# Nanobody substitutions at the surface of a Ni,Fe-hydrogenase maturation factor

The target was a Ni,Fe-hydrogenase maturation factor from Synergistales.

Target sequence: MKVFIAGFGNPFREDDSVGLQLAPQIAEWLEEEGFEVNLWIGQQLLPELAYDLEGAEIALFIDADMRELPEGYMLENVLSDAALEGLNIHSMGPAWLLSLMDRLEIPKPEAWLLSISGYSFDFSETLTEQCSLNAHKAEEAFKKWWKQRKGGSSCVK

Starting nanobody, numbered sequentially along the chain: QVQLQESGGGLVQPGGSLRLSCAASGLIFSSFAASWYRQAPGKERELVATTTRRGKVTQYADSVKGRFTISRDNAKNTVSLQMNSLKPEDTAVYYCNLNDLLREYSLNYWGQGTQVTVSS

The predicted pose of the binder on its target:
């Protein structure tokens, strides 16, 4: 099973970097669990990623969220949105990227967004304590979710 | 005291090669994800390559795929960037970055940068 992990945000804007910091840790954990993992980190999602996602069965997108989520994070399934087809792409999210894949006729992965509540977005290179705690909780929740899902629980390694 | 020291930059002709190295001290190197970033004059700092703590998963910017290779040696506390088939567009200051996301905070360290200049 091939898994694509994308973390995005600004590495110099404090909690906006949480996706960039968490993605390598999740990618390493999945590789240790025996999965083929592609890792991508960058400031924002780009249309070219549609081609990089080709052949992935599952994609995880990791991003900061400015709102306070109920548990400090949220893991949610992402679907393409036909209303986004043909729109001018000033702000590209995972749903938009999936819609682009549909337009390009590239088979889409099963896609998930891991949103992590951030609290400060000033120029700084470190996370707030609460955002780091939220990221830790999100990582643990992802691992539990992965192990419980049918595809993720069938370990042959 | 944490220290990151980049080396291996310099002047090279188009098509040439350089190997950058970043030596780390004052930390548990094997617990950090490692990355190379670069910044050309008048441009924003951009990711070039990244690798996970054990070096098993890597990612490259599209502009350097197939030409650059990131590697790490956890026994020597170093991360390296092999840069082949260099182009004028690769001219930049290259920065080593180490990151470790912990339960209650993150550790994030940058080197001072090393200049790479591809033929003028």

Every structure and every judgement of binding below came from prediction rather than measurement.

## CDR3 and the surface around the target's Gln21

In step 1, the binder was modified through A33T+T52L+R103D+S106M, and its predicted affinity fell sharply. Binder Arg103 had hydrogen-bonded to the target's Leu133 and His136, whereas aspartate made no stable contact. Ser106 had hydrogen-bonded to the target's Gln21 and Leu127 backbone, but methionine, lacking a hydroxyl, only rested against Leu127 and Glu129. Thr33 changed little, and Leu52 in CDR2 added a contact with target Leu39. The lost CDR3 bonds plausibly outweighed that gain, and the starting design remained the incumbent, the best so far.

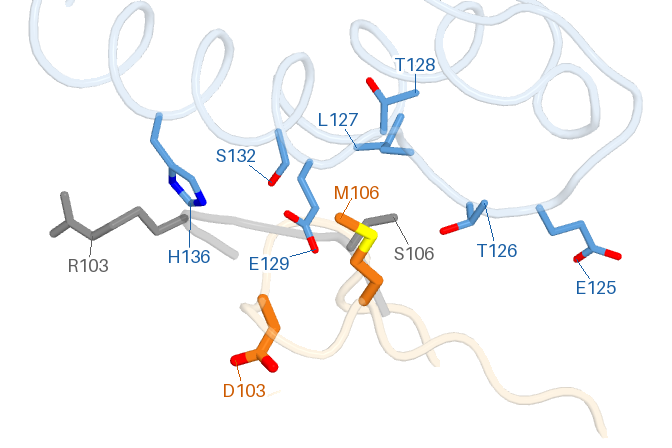
S106M and R103D are shown near target Leu127, Glu129 and His136, with old side chains gray, new ones orange and target residues blue. Throughout, dashed lines are the polar contacts of just the one model drawn; only those that persist from model to model count as bonds in the text.

Step 2, R54A+S106T, was likely a major setback for binding. In CDR2, Ala54 kept the backbone hydrogen bond to target Glu28 but lost arginine's salt bridge to Glu32. Thr106 retained a hydroxyl yet only grazed the target's Gln21, Leu127 and Ser132, perhaps because its extra methyl group hindered close approach. Either loss could have been responsible.

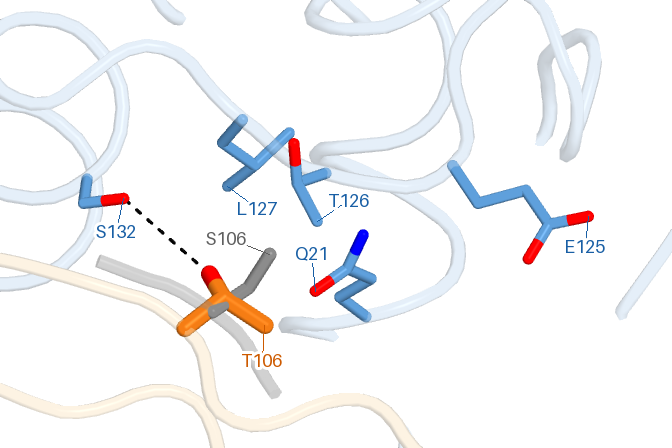
S106T is shown near target Gln21, Leu127 and Ser132.

Computationally, the binder carrying R53I+N99S+L101F+E104R in step 3 bound far less favorably than the incumbent. Its placement on the target was too uncertain to assign contacts. Isoleucine could not reproduce Arg53's salt bridge to target Glu28, and serine shortened the side chain that had hydrogen-bonded to Gln21. Phenylalanine may have crowded the site of Leu101, against the target's Gln21, Leu22 and Ser132. Removing Glu104's negative charge near target Glu129 did not rescue the combination.

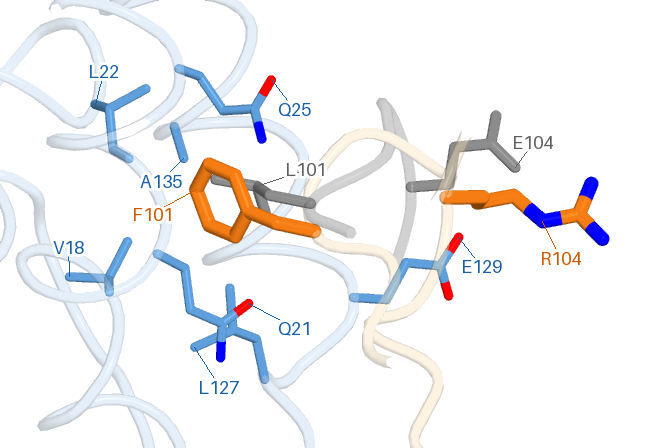
L101F and E104R are shown near target Gln21, Leu22 and Glu129.

In step 4, the R53V+T58A+L101E+S106Y variant was set against the incumbent, and its predicted binding was greatly inferior. Again no reliable binding geometry emerged. Valine removed the charge facing target Glu28, glutamate put a charge where leucine had met target Leu22, and a large ring replaced the compact Ser106. Thr58 had only brushed target Leu39, making its replacement the least likely cause.

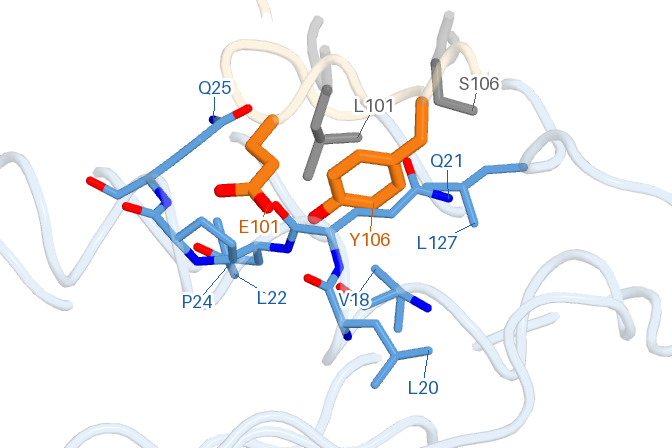
L101E and S106Y are shown near target Gln21, Leu22 and Leu127, with the variant laid onto the incumbent's pose.

## CDR2 and the target's acidic helix

Under T50W+R54K+N99Q+N108H, in step 5, predicted affinity went down steeply. The complex could not be modelled with confidence. Lysine preserved the positive charge facing target Glu32, but the other substitutions all enlarged contacting residues: Thr50 had lain against the target's Ile41, Asn99 against Gln21 and Asn108 against Glu125. Crowding was therefore a possible explanation.

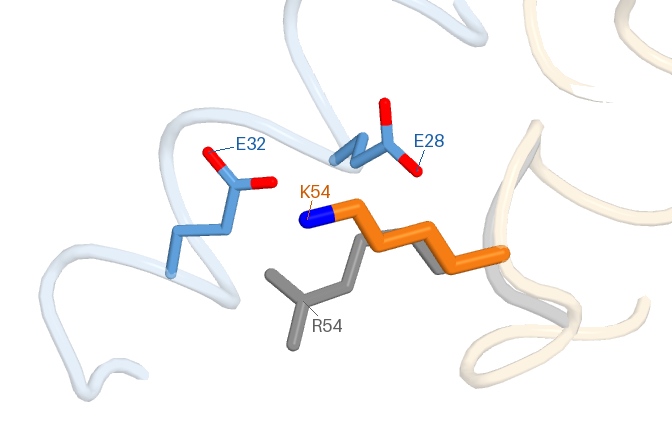
R54K is shown beside target Glu28 and Glu32, with the variant laid onto the incumbent's pose.

Step 6 modified the binder through R54E+Y105S+S106I+N108V, and computed affinity dropped a long way. No dependable arrangement was found. Glutamate at 54 would be expected to repel target Glu32, arginine's former partner. In CDR3, isoleucine and valine lacked the polar groups of Ser106 and Asn108, which had bonded to the target backbone at Leu127 and Glu125, respectively. Tyr105 had made only glancing contact with target Ser132.

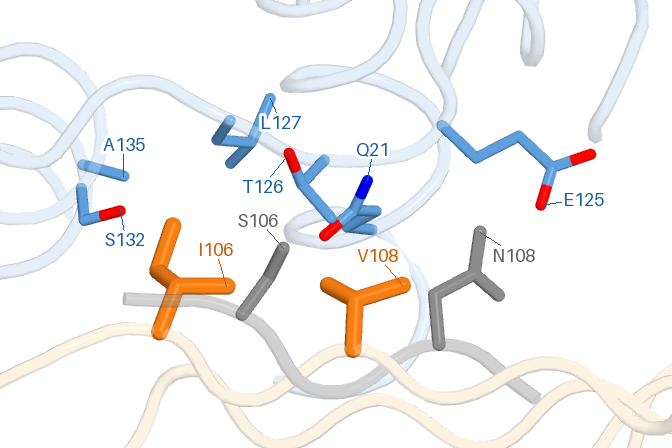
S106I and N108V are shown near target Gln21, Glu125 and Leu127.

Step 7, R54E+N99Y+D100N, was likewise predicted to be a severe setback. The binder's position was again unresolved. This second loss with Glu54 was consistent with repulsion by the target's glutamates, although tyrosine might also have been too large for Asn99's place against target Gln21. Asp100 had scarcely reached target Gln25.

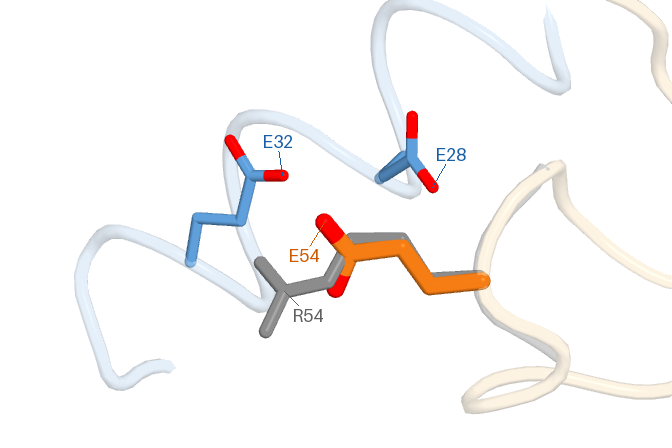
R54E is shown beside target Glu28 and Glu32, with the variant laid onto the incumbent's pose.

In step 8, the binder carrying F32H+K56L was computed to bind less favorably than the incumbent. Neither residue at binder position 32, in CDR1, held a stable contact. Lys56 had lain against target Glu31, while leucine spread across Glu28, Glu31 and Glu32 and formed a backbone hydrogen bond to Glu28. Binder Thr52 and Gly55 also gained bonds to Glu28, though Arg53 no longer nestled against it. The contacts did not explain the decline, but a hydrophobic side chain may have sat poorly among carboxylates.

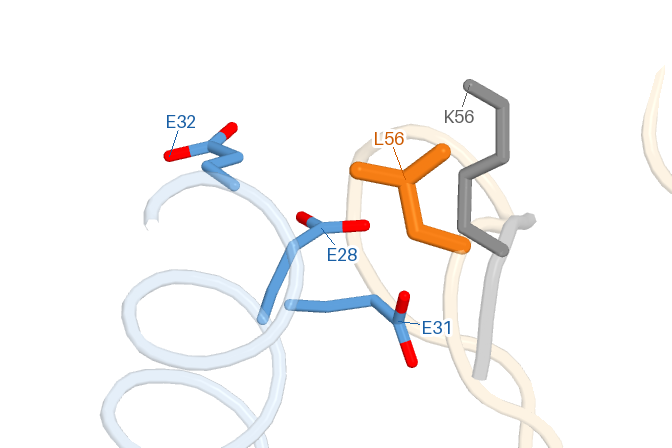
K56L is shown against target Glu28, Glu31 and Glu32.

When the K56D+T58N+S106G variant of step 9 was set against the incumbent, its modelled binding was far inferior. It adopted no trustworthy pose. Aspartate brought a negative charge to a position touching target Glu31, and glycine removed the Ser106 hydroxyl, both plausible liabilities. The third substitution affected only a marginal contact with target Leu39. The starting design was still the incumbent.

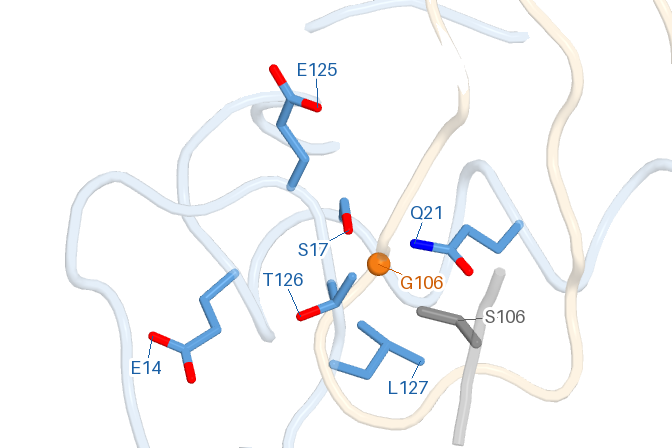
S106G is shown near target Gln21 and Leu127, with the variant laid onto the incumbent's pose.

## The three loops around target residues 21 to 32

Under R53K+N99L+L102A, in step 10, predicted affinity went up. Lys53 gave up arginine's salt bridge to target Glu28 but kept the backbone hydrogen bond, and binder Thr52, Gly55 and Lys56 each gained a hydrogen bond to that glutamate. Leu99 stayed against target Gln21 without asparagine's hydrogen bond, while position 102 still only skimmed Ser132. Closer engagement of Glu28 may have helped, though similar bonds had not sufficed in step 8. All three substitutions were carried forward.

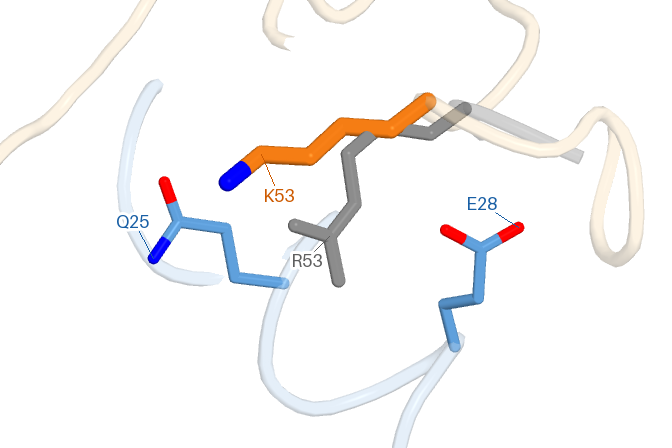
R53K is shown beside target Gln25 and Glu28.

In step 11, the new incumbent was modified through R54K+A102G+E104G+N108S, and its computed affinity rose. Lys54 kept the salt bridge to target Glu32, though not one that arginine had by then formed to Glu28, and Lys56 gained its own to Glu32. Gly104 removed the negative charge near target Glu129, and both it and Tyr105 formed backbone hydrogen bonds to Ser132, which Gly102 hardly touched. Ser108 bonded to target Glu125 in place of asparagine's bond to that residue's backbone, while Arg103 lost its bond to Leu133.

Relief of repulsion and a more flexible CDR3 were plausible contributors, although neither was isolated. The variant became the incumbent, and its Lys54 suggested that the other substitutions had caused the loss in step 5.

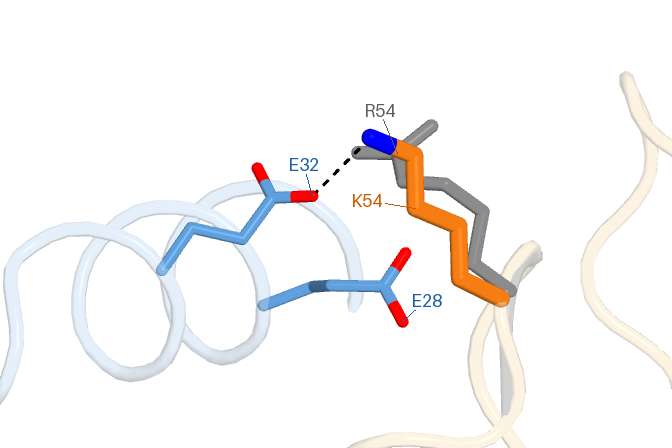
R54K is shown beside target Glu28 and Glu32.

Step 12, A33V+T58N, was likely a further improvement in binding. In CDR1, Ala33 had by now no stable contact, whereas valine reached target Pro24, a nonpolar ring suited to its methyl groups. Asn58, like threonine, only brushed target Leu39, and binder Gln59 lost contact with Trp40. The new hydrophobic contact was the more evident explanation, and both substitutions were retained.

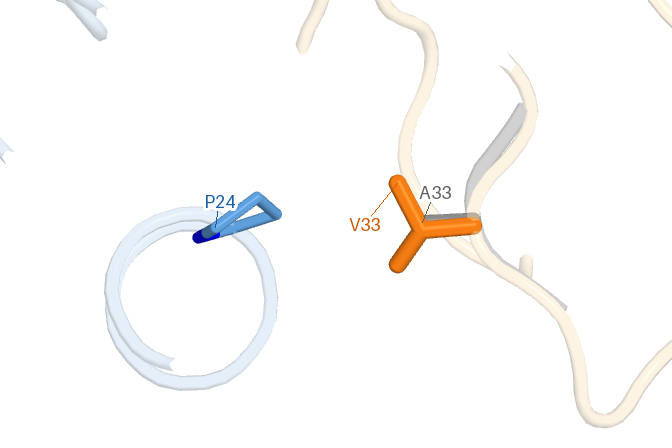
A33V is shown beside target Pro24.

## The flank of CDR2 and the tip of CDR3

Computationally, the binder carrying K56R+V57L+L101G+G104A in step 13 bound much less favorably than the incumbent. Arg56 moved the salt bridge from target Glu32 to Glu31. Leu57 reached target Val37 instead of Leu39, and neighboring Gly55 lost its bond to Glu28. Gly101 abandoned leucine's contacts with the target's Gln21, Leu22 and Ser132, probably leaving a costly gap. Ala104 lost the bond to Ser132, and Ser106 its bond to the Leu127 backbone.

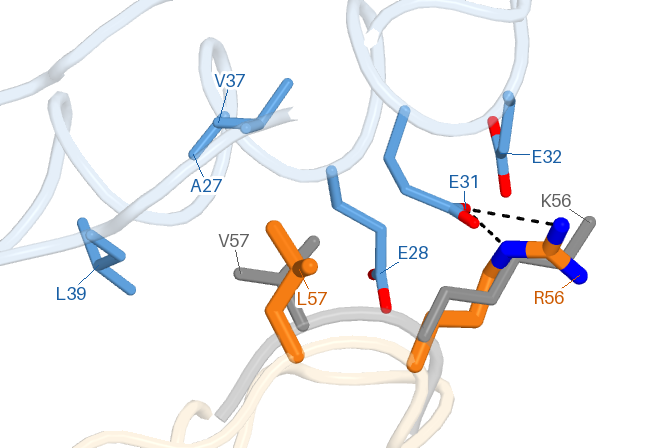
K56R and V57L are shown near target Glu31, Glu32, Val37 and Leu39.

In step 14, the K56G+G102S+R103E variant was set against the incumbent, and its predicted binding was essentially indistinguishable. Gly56 kept only the backbone bond to target Glu28, Glu103 lay against His136 as arginine had, and Ser102 remained peripheral. Both CDR3 backbone bonds to target Ser132 disappeared. Unless opposing effects cancelled, those bonds, the Lys56 side chain and the charge at 103 were dispensable. The incumbent was kept.

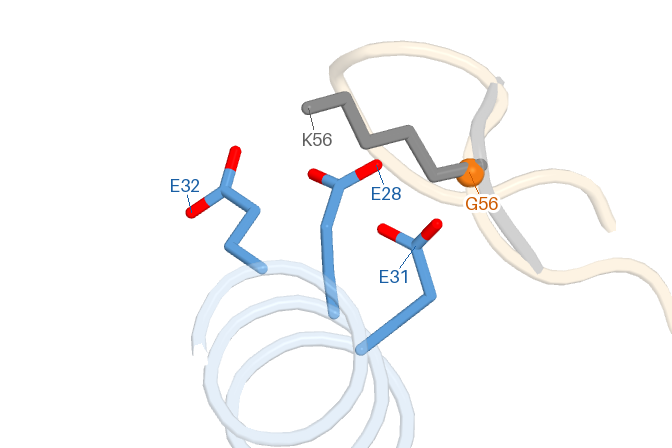
K56G is shown beside target Glu28, Glu31 and Glu32.

Under V57M+R103E, in step 15, modelled affinity went down. Glu103 again touched target His136 and had seemed tolerable in step 14, so methionine was the likelier cause. Like leucine before it, Met57 exchanged target Leu39 for Val37, and Gly55 again lost its bond to Glu28. Longer side chains here appeared to disturb the seating of CDR2.

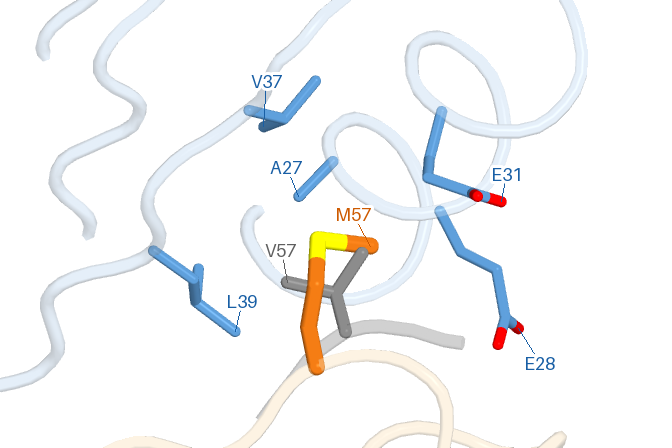
V57M is shown near target Ala27, Glu31, Val37 and Leu39.

Step 16 modified the binder through K54R+K56R, and predicted affinity held about steady. Arg54 formed salt bridges to both target Glu28 and Glu32, while Arg56 paired with Glu31 instead of Glu32. Both backbone bonds to Glu28 survived. The acidic patch apparently accepted either basic residue, which also made K56R an unlikely cause of the loss in step 13. The lysines were retained.

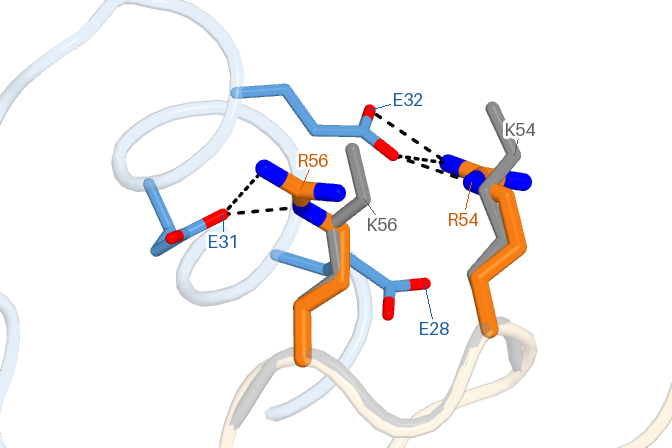
K56R and K54R are shown against target Glu28, Glu31 and Glu32.

Step 17, G104F+S106N, was likely a setback for binding. Asn106 reproduced serine's hydrogen bonds to target Gln21 and the Leu127 backbone. Phe104 gained contact with target Leu133, but the bonds from positions 104 and 105 to Ser132 were lost. Since step 14 had shed those bonds without apparent cost, the contacts left the decline unexplained; reduced loop flexibility was one possibility.

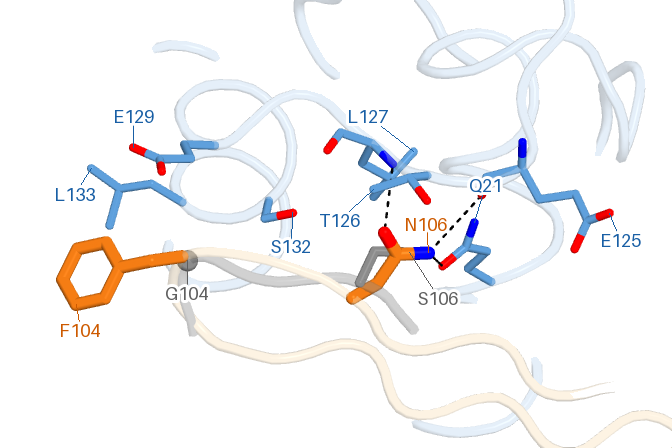
S106N and G104F are shown near target Gln21, Leu127, Ser132 and Leu133.

## What the predictions favored

The best design was the incumbent from step 12, carrying A33V+R53K+R54K+T58N+N99L+L102G+E104G+N108S. It was predicted to bind far better than the starting nanobody, with a confidently modelled interface.

Its sequence was: QVQLQESGGGLVQPGGSLRLSCAASGLIFSSFVASWYRQAPGKERELVATTTKKGKVNQYADSVKGRFTISRDNAKNTVSLQMNSLKPEDTAVYYCNLLDLGRGYSLSYWGQGTQVTVSS

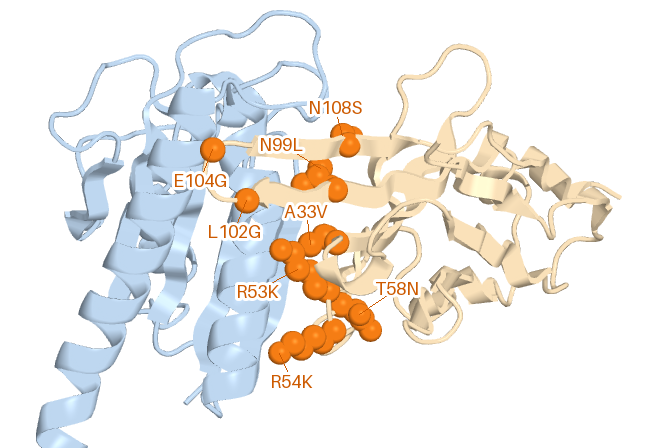
The whole final complex is shown with the target pale blue, the binder pale orange and side chains that differ from the start as orange spheres.

Because substitutions were always combined, preferences at single positions remained inferences. At the target's Glu28, Glu31 and Glu32, the predictions favored a CDR2 that surrounded Glu28 with hydrogen bonds from Thr52 and the backbone of residues 53 to 56. Lysine suited position 53, and either lysine or arginine suited 54. Position 56 accepted basic residues or glycine, but variants with leucine or aspartate there, or glutamate at 54, fared worse.

Elsewhere, the predictions favored moderately sized nonpolar side chains: Val33 on target Pro24, Val57 on Ala27 and Leu39, Leu99 on Gln21, and Leu101 against Gln21, Leu22 and Ser132. Binder Leu47 and Thr50 covered target Ile41, while framework Arg45 and Trp110 met Phe12. Along the target's residues 125 to 133, small side chains were preferred, with glycine at binder position 104 and serine at 106 and 108. The changes to avoid were lengthening Val57, replacing Leu101 or Ser106, and bringing negative charge toward the target's glutamates.